User: What surface does this minibinder cover? The target is a response regulatory domain-containing protein from the bacterial candidate phyla.

Target sequence: MRPGILIIEDDDDAREVLQMSLEAEGQSVRVAANGDDGIALAAASRPDVVFIDLGLPGLDGFEVARRLRALLGTSVRLIALTGHGRTEDREATAAAGFDGHLMKPIGADAIIALLAA

Starting binder: QYEPFEVVFNVGDRVIRVTMNPSDVEAQKRLVRYMVKRKAEELEEKLGEEINYTIEYDEEEGTLYVTFENEEYNEILERVAERLVRLLKHLSPQ

Predicted structure:
């Protein structure tokens, strides 16, 4: 059974191309354009893994992760998506409940490899 | 291991091109075929009409040709092709 994937990414082009790249490889993917919509969708669909852009406007990616961890517990993997030129703070991401990170731009092969680990 | 790869969209008299260097040409071909299919399906749902297209790969050129055939929708299909080019450019190494 394929894992349920949720992507929370505010950039329309980045969100669409990542969704399609994963779907082209047979993955089941849902997407949200902001943190609030992402949290609502995660509550409804209970994904196995959530990829969260750290640079979200409004409710930032760290806060989204904290809320999702509170909502879903340890049953979900939370993966931070970091932008080009941004420095990841491993302590802050771990404290927010992230299980890992990937640097953008992100191809489907990187996500599929992460899921198989 | 990046290889040259081109996608050519033919919409009526318009030709819209994008050149890429994917690390996996076969995966890139699968993605483009999927993207065209999904955009055609989305448009079919909105218009209530079938969207006709062909996709052919030229191995010698490394070129994937996508031709949209519904001449009555050329303006919309041109914008779809331009959108697809923009999305494919997001996959290029920076």
């Amino acid at each position: 059974m394929r894992p349920g994937i949720l992507i929370i990414e505010d950039d329309d082009d980045a969100r669409e191309v990542l969704q399609m790249s994963l779907e082209a490889e047979g993955q089941s993917v849902r997407v949200a354009a902001n943190g609030d919509d992402g949290i609502a969708l995660a509550a409804a669909s209970r994904p196995d893994v959530v990829f969260i852009d750290l640079g979200l406007p409004g409710l930032d990616g760290f806060e989204v992760a904290r809320r999702l961890r509170a909502l879903l517990g340890t049953s979900v993997r939370l993966i931070a998506l970091t932008g080009h030129g941004r420095t990841e703070d491993r302590e802050a991401t771990a404290a927010a409940g992230f299980d890992g990170h990937l640097m953008k731009p992100i191809g489907a092969d990187a996500i599929i490899a992460l899921l198989a680990a | 291991q990046y290889e040259p790869f081109e996608v050519v969209f033919n919409v009526g008299d318009r030709v819209i091109r994008v050149t890429m260097n994917p690390s996996d040409v076969e995966a890139q071909k699968r993605l483009v075929r999927y993207m065209v299919k999904r955009k055609a399906e989305e448009l079919e749902e909105k218009l209530g009409e079938e969207i006709n297209y062909t996709i052919e790969y030229d191995e010698e050129e490394g070129t994937l040709y996508v031709t949209f055939e519904n001449e009555e929708y050329n303006e919309i299909l041109e914008r779809v092709a331009e959108r697809l080019v923009r999305l494919l450019k997001h996959l290029s190494p920076q």

Expert: It mainly covers one face of a target helix, where nonpolar V17, M20 and A24 lie among acidic D13, E16, E23 and E25. All structures and outcomes here are computed, and no experiment supports them.

On the binder's first helix, L31, Y34, M35 and R38 gather around target M20, while R30, R38 and K39 form salt bridges with target E25, E23 and E16. On its second helix, L87 and L91 cover target V17, and R83, R86 and H90 meet target D13. Mutations always refer to the binder, and each mutant is compared with the running best, initially the starting design.

User: What happens with Y34V, R86W and L87E?

Expert: Y34 lies against target M20, E23 and A24 and hydrogen-bonds to E23. R86 pairs with target D13, and L87 rests on D13, E16 and V17. The mutant scores far below the start, with no reliable binding arrangement predicted. Valine lacks tyrosine's reach and hydroxyl, tryptophan lacks arginine's charge, and glutamate brings negative charge toward the target's acids. Any of these could contribute.

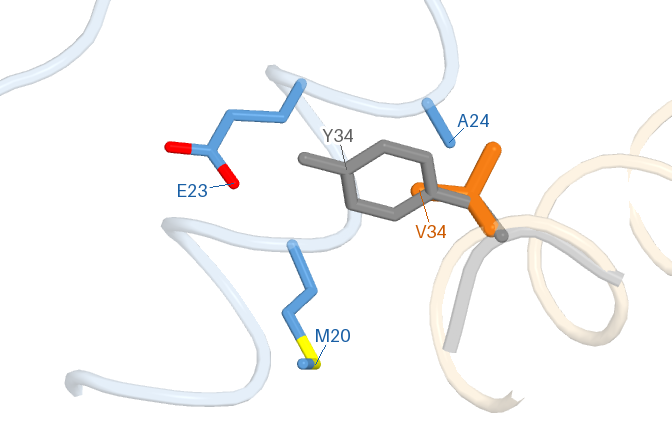
Y34V is laid onto the earlier design's pose beside target M20, E23 and A24, with the old side chain gray, the new one orange and target residues blue. Only one of the repeated predictions is pictured each time, with dashes for its possible hydrogen bonds; the text follows the consensus of the predictions, so the two can differ.

User: And Y34E with R83E?

Expert: These replace the ring over target M20 and an arginine that bridges to target D13 and E16. Again the mutant scores far below the start, and its placement is uncertain. Both glutamates would face acidic side chains, so repulsion is a plausible cause.

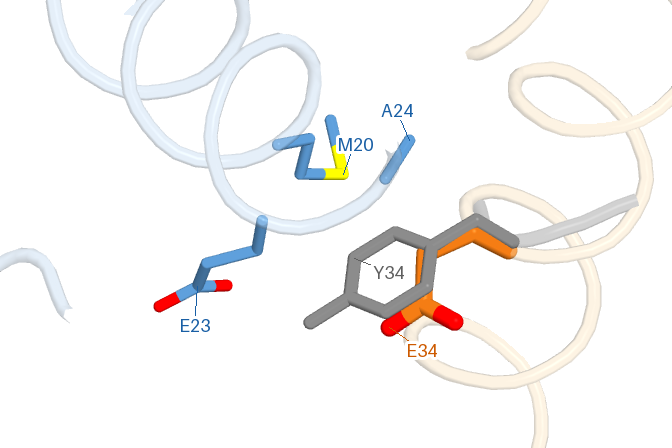
Y34E is shown with target M20, E23 and A24.

User: How about R38F and R83K?

Expert: R38 leans on target M20 and pairs with E23, while R83 pairs with D13 and E16. This mutant scores about level with the start, which remains the running best. F38 keeps the M20 contact without the salt bridge, and K83 still pairs with E16. Nonpolar contact may matter more than charge at position 38.

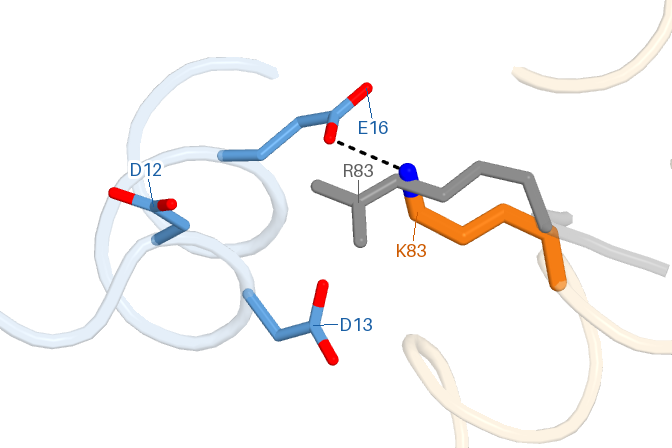
R83K is shown with target D12, D13 and E16.

User: What do M35Q, R83W and L91Y do?

Expert: M35 touches target M20, R83 pairs with D13 and E16, and L91 touches V17. Together they score far below the start, without a dependable model of the complex. Added polarity beside M20, lost charge at 83 and a bulky ring at 91 are all candidate explanations.

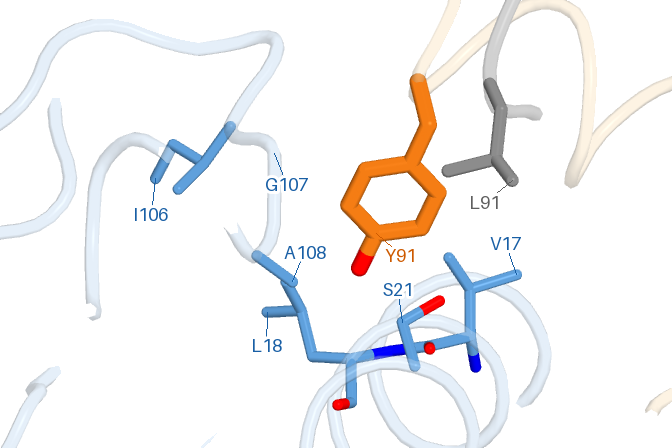
L91Y is shown with target V17, L18, S21, I106, G107 and A108.

User: What about R30K, K39F and L87V?

Expert: R30 and K39 pair with target E25 and E16, and L87 spans D13, E16 and V17. The result scores far below the start, and the prediction cannot place it with confidence. Lysine preserves the charge at 30, so I would sooner suspect the lost charge at 39 or the shorter side chain at 87.

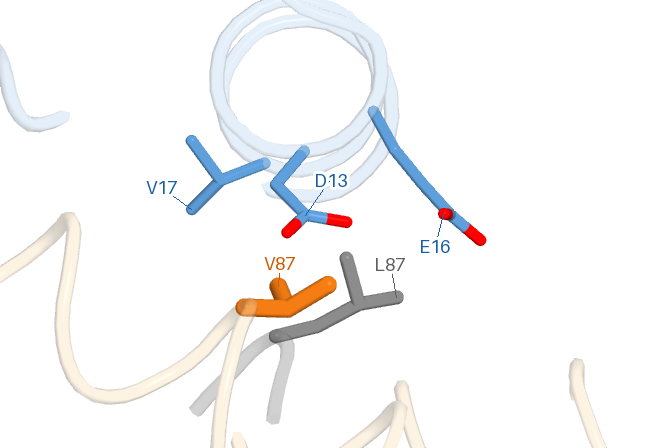
L87V is shown with target D13, E16 and V17.

User: And R83W, L87H and L91F?

Expert: These replace the arginine at target D13 and E16 and both leucines over V17. The mutant scores far below the start, with no trustworthy docked structure. Rigid rings may fit poorly where the leucines sat, and the positive charge at 83 is gone too.

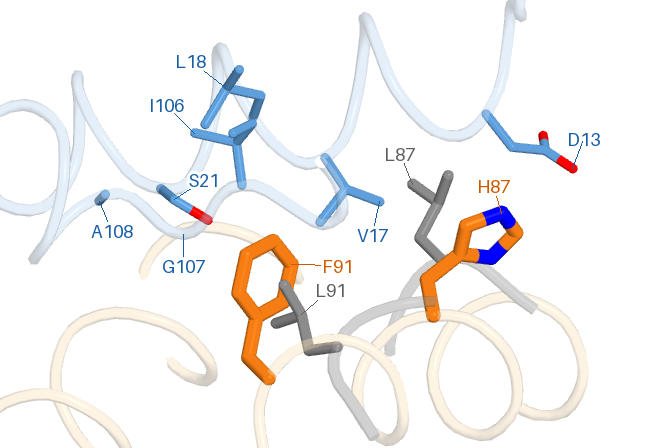
L91F and L87H are shown with target D13, V17, L18, S21, I106, G107 and A108.

User: How do R38A, R83M and L91K fare?

Expert: The old residues meet target M20 and E23, D13 and E16, and V17, respectively. This combination scores far below the start. A38 only grazes M20, M83 makes no lasting contact, and K91 still lies against V17. Lost salt bridges, thinner cover on M20 and a charge beside a nonpolar valine probably add up.

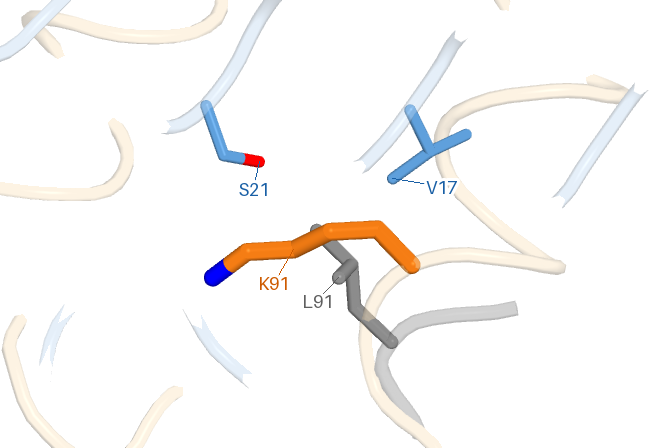
L91K is shown with target V17 and S21.

User: What about R30Y, L87I and L91R?

Expert: R30 pairs with target E25, and both leucines touch V17, with L87 also reaching D13 and E16. It scores far below the start, and no binding arrangement is convincing. Tyrosine cannot form the salt bridge, isoleucine branches differently, and arginine puts charge near V17. Their effects cannot be separated.

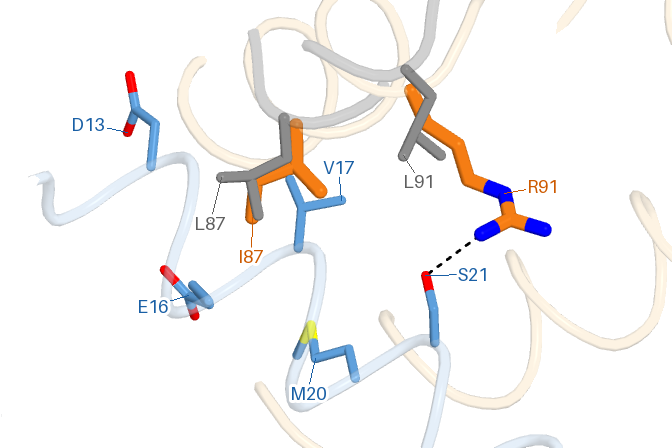
L87I and L91R are shown with target D13, E16, V17, M20 and S21.

User: And Y2F, R83K and H90L?

Expert: Y2 sits in a loop without regular target contact, R83 pairs with target D13 and E16, and H90 rests against D13. This mutant scores above the start and becomes the running best, carrying all three mutations forward. F2 stays out of the interface, K83 pairs with D13 and E16 in this model, and L90 touches V17 as well as D13. Extra nonpolar cover on V17 is the likeliest reason, although H90L is not tested alone.

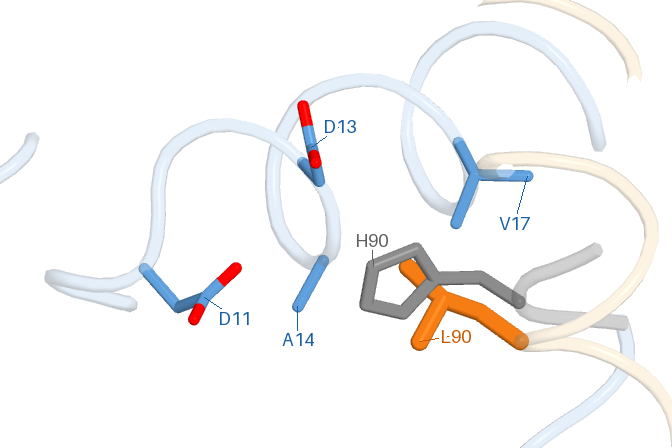
H90L is shown with target D11, D13, A14 and V17.

User: What happens with R30D and R38S?

Expert: R30 pairs with target E25, while R38 pairs with E23 and leans on M20. The mutant scores below the running best. D30 has no consistent partner, S38 just brushes M20, and binder L31 loses M20 too. Binder E42 is no longer close to the like-charged target E16, but any relief seems outweighed by the lost salt bridges and packing.

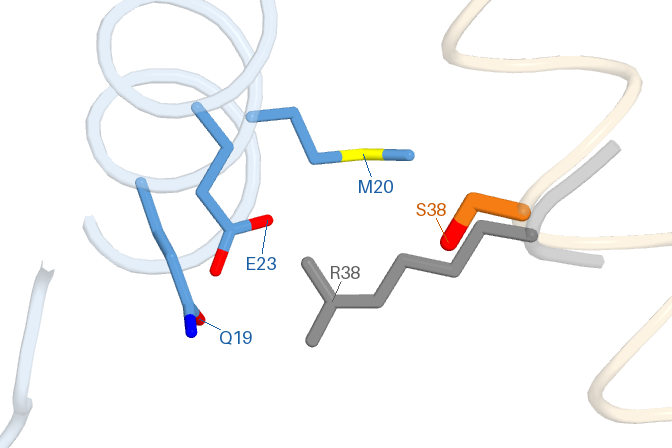
R38S is shown with target Q19, M20 and E23.

User: How about N52K and S92I?

Expert: Both are loop residues: N52 has no stable target contact, and S92 only skims target P105. The pair scores above the running best, so both mutations are kept. K52 still has no regular partner, and I92 remains marginal at P105. The contacts do not explain the gain.

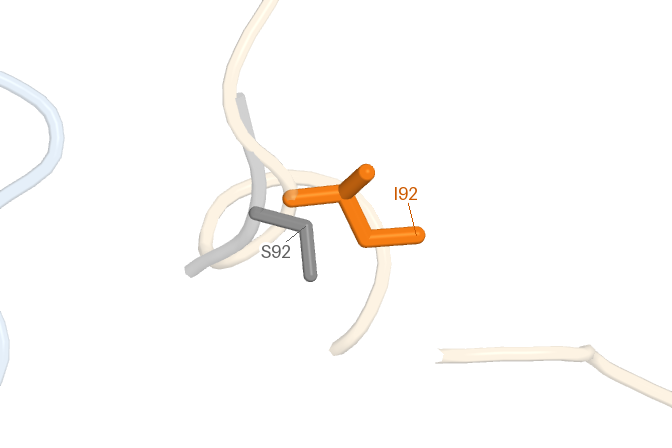
S92I is shown, with no target residue near enough to draw.

User: What do Q1N, V36A and R38K do?

Expert: Q1, at the chain's start, and V36, in the first helix, do not engage the target, whereas R38 meets target M20 and E23. The mutant scores on a par with the running best and is not adopted. N1 and A36 remain uninvolved. K38 loses the E23 salt bridge but keeps the M20 contact, which its long carbon chain may be enough to supply.

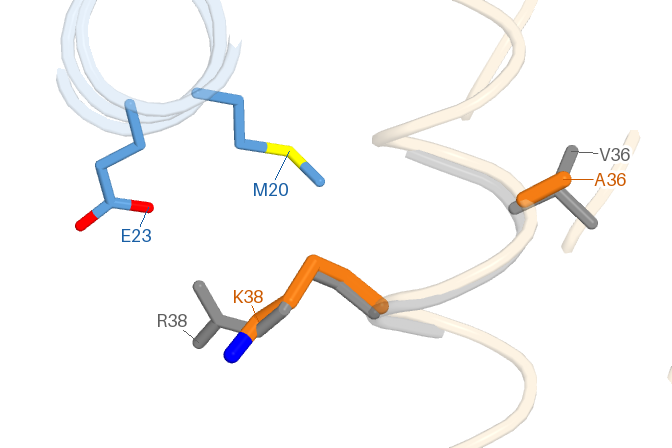
R38K and V36A are shown with target M20 and E23.

User: And just Q1N with R38K?

Expert: Of the old residues, only R38 contacts the target, at M20 and E23. This scores about the same as the running best, which stays. K38 again touches M20 without the salt bridge, and V36A evidently makes little difference either way.

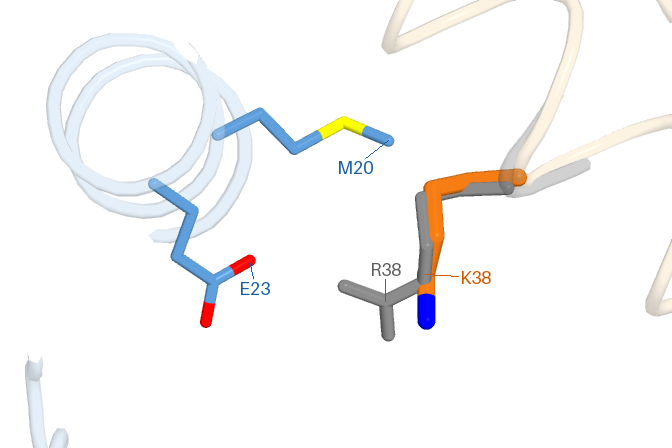
R38K is shown with target M20 and E23.

User: What about I16V with R38K?

Expert: Binder I16 lies in a strand outside the interface, and R38 meets target M20 and E23. The mutant scores roughly even with the running best and does not replace it. V16 makes no regular contact, and K38 holds only M20, further suggesting that this salt bridge is dispensable.

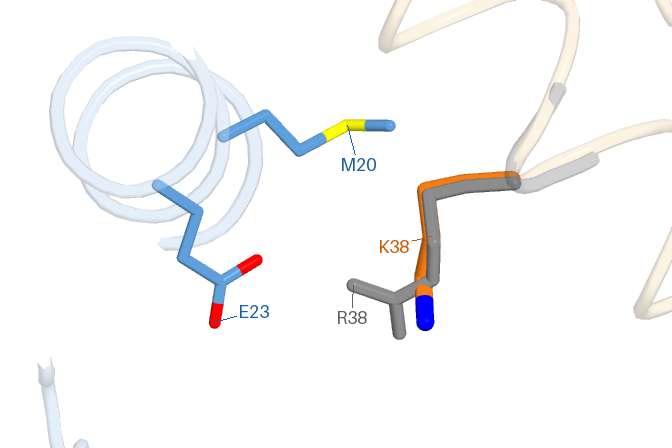
R38K is shown beside target M20 and E23.

User: How do K83G, L87M and L91N fare?

Expert: In the running best, K83 pairs with target E16, L87 covers D13, E16 and V17, and L91 touches V17. The mutant scores far below that design. G83 loses contact, while M87 and N91 keep the leucines' partners. Binder S23 gains a hydrogen bond to target D109 and binder M35 reaches V17, but L90 loses V17. The missing charge, a helix loosened by glycine and a polar amide beside V17 could each be costly.

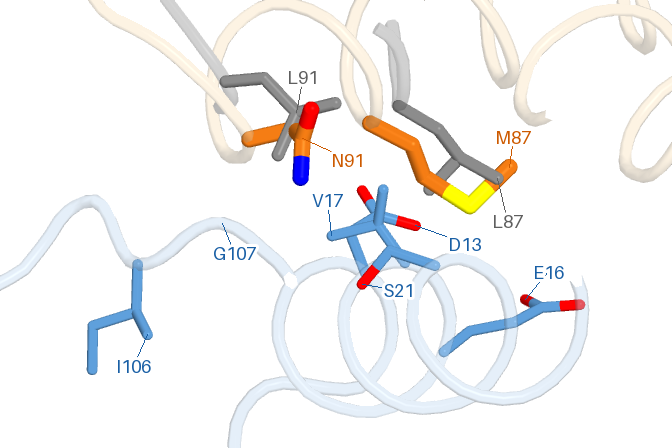
L91N and L87M are shown with target D13, E16, V17, S21, I106 and G107.

User: And Q1N, Y53F and E78D?

Expert: These sit at the chain's start, in a strand and in the second helix, none in regular contact with the target. The mutant scores level with the running best, which is retained. The new residues also stay out of the interface, as might be expected of such conservative swaps.

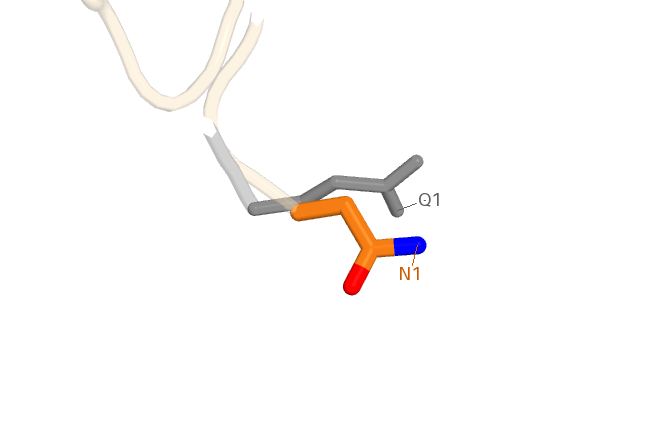
Q1N is shown, with no target residue close enough to draw.

User: Which design is best overall?

Expert: The one carrying Y2F, N52K, R83K, H90L and S92I. It scores above the start, and its interface is predicted with confidence.

Final binder: QFEPFEVVFNVGDRVIRVTMNPSDVEAQKRLVRYMVKRKAEELEEKLGEEIKYTIEYDEEEGTLYVTFENEEYNEILERVAEKLVRLLKLLIPQ

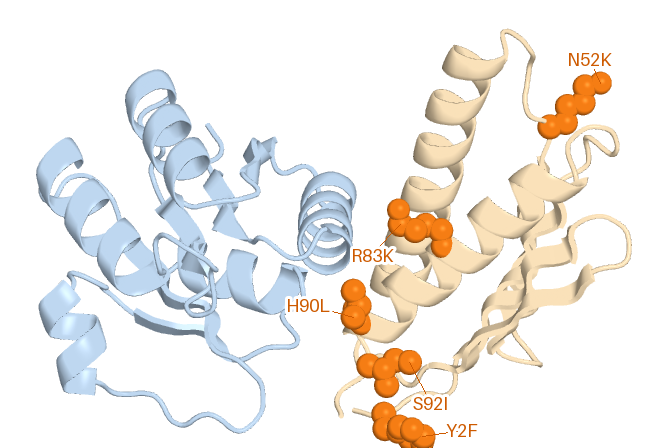
The final complex is shown with the target pale blue, the binder pale orange and the side chains that differ from the start as orange spheres.

User: So what does this target want from a binder?

Expert: The predictions favor nonpolar cover over target V17 and M20, bordered by positive charge. Binder L87, L90 and L91 cover V17, while L31, Y34 and M35 surround M20, with Y34 also hydrogen-bonding to E23. Position 38 seems to need a side chain large enough to rest on M20, such as arginine, lysine or phenylalanine. Around the edge, binder R30, K39, K83 and R86 pair with target E25, E16, E16 and D13, and either lysine or arginine serves at 83.

The predictions disfavor acids facing this acidic surface, small residues at 38, loss of the charge at 83, and replacing Y34, L87 or L91. Because every mutant combines mutations, these preferences are inferred from groups and remain uncertain for any single position.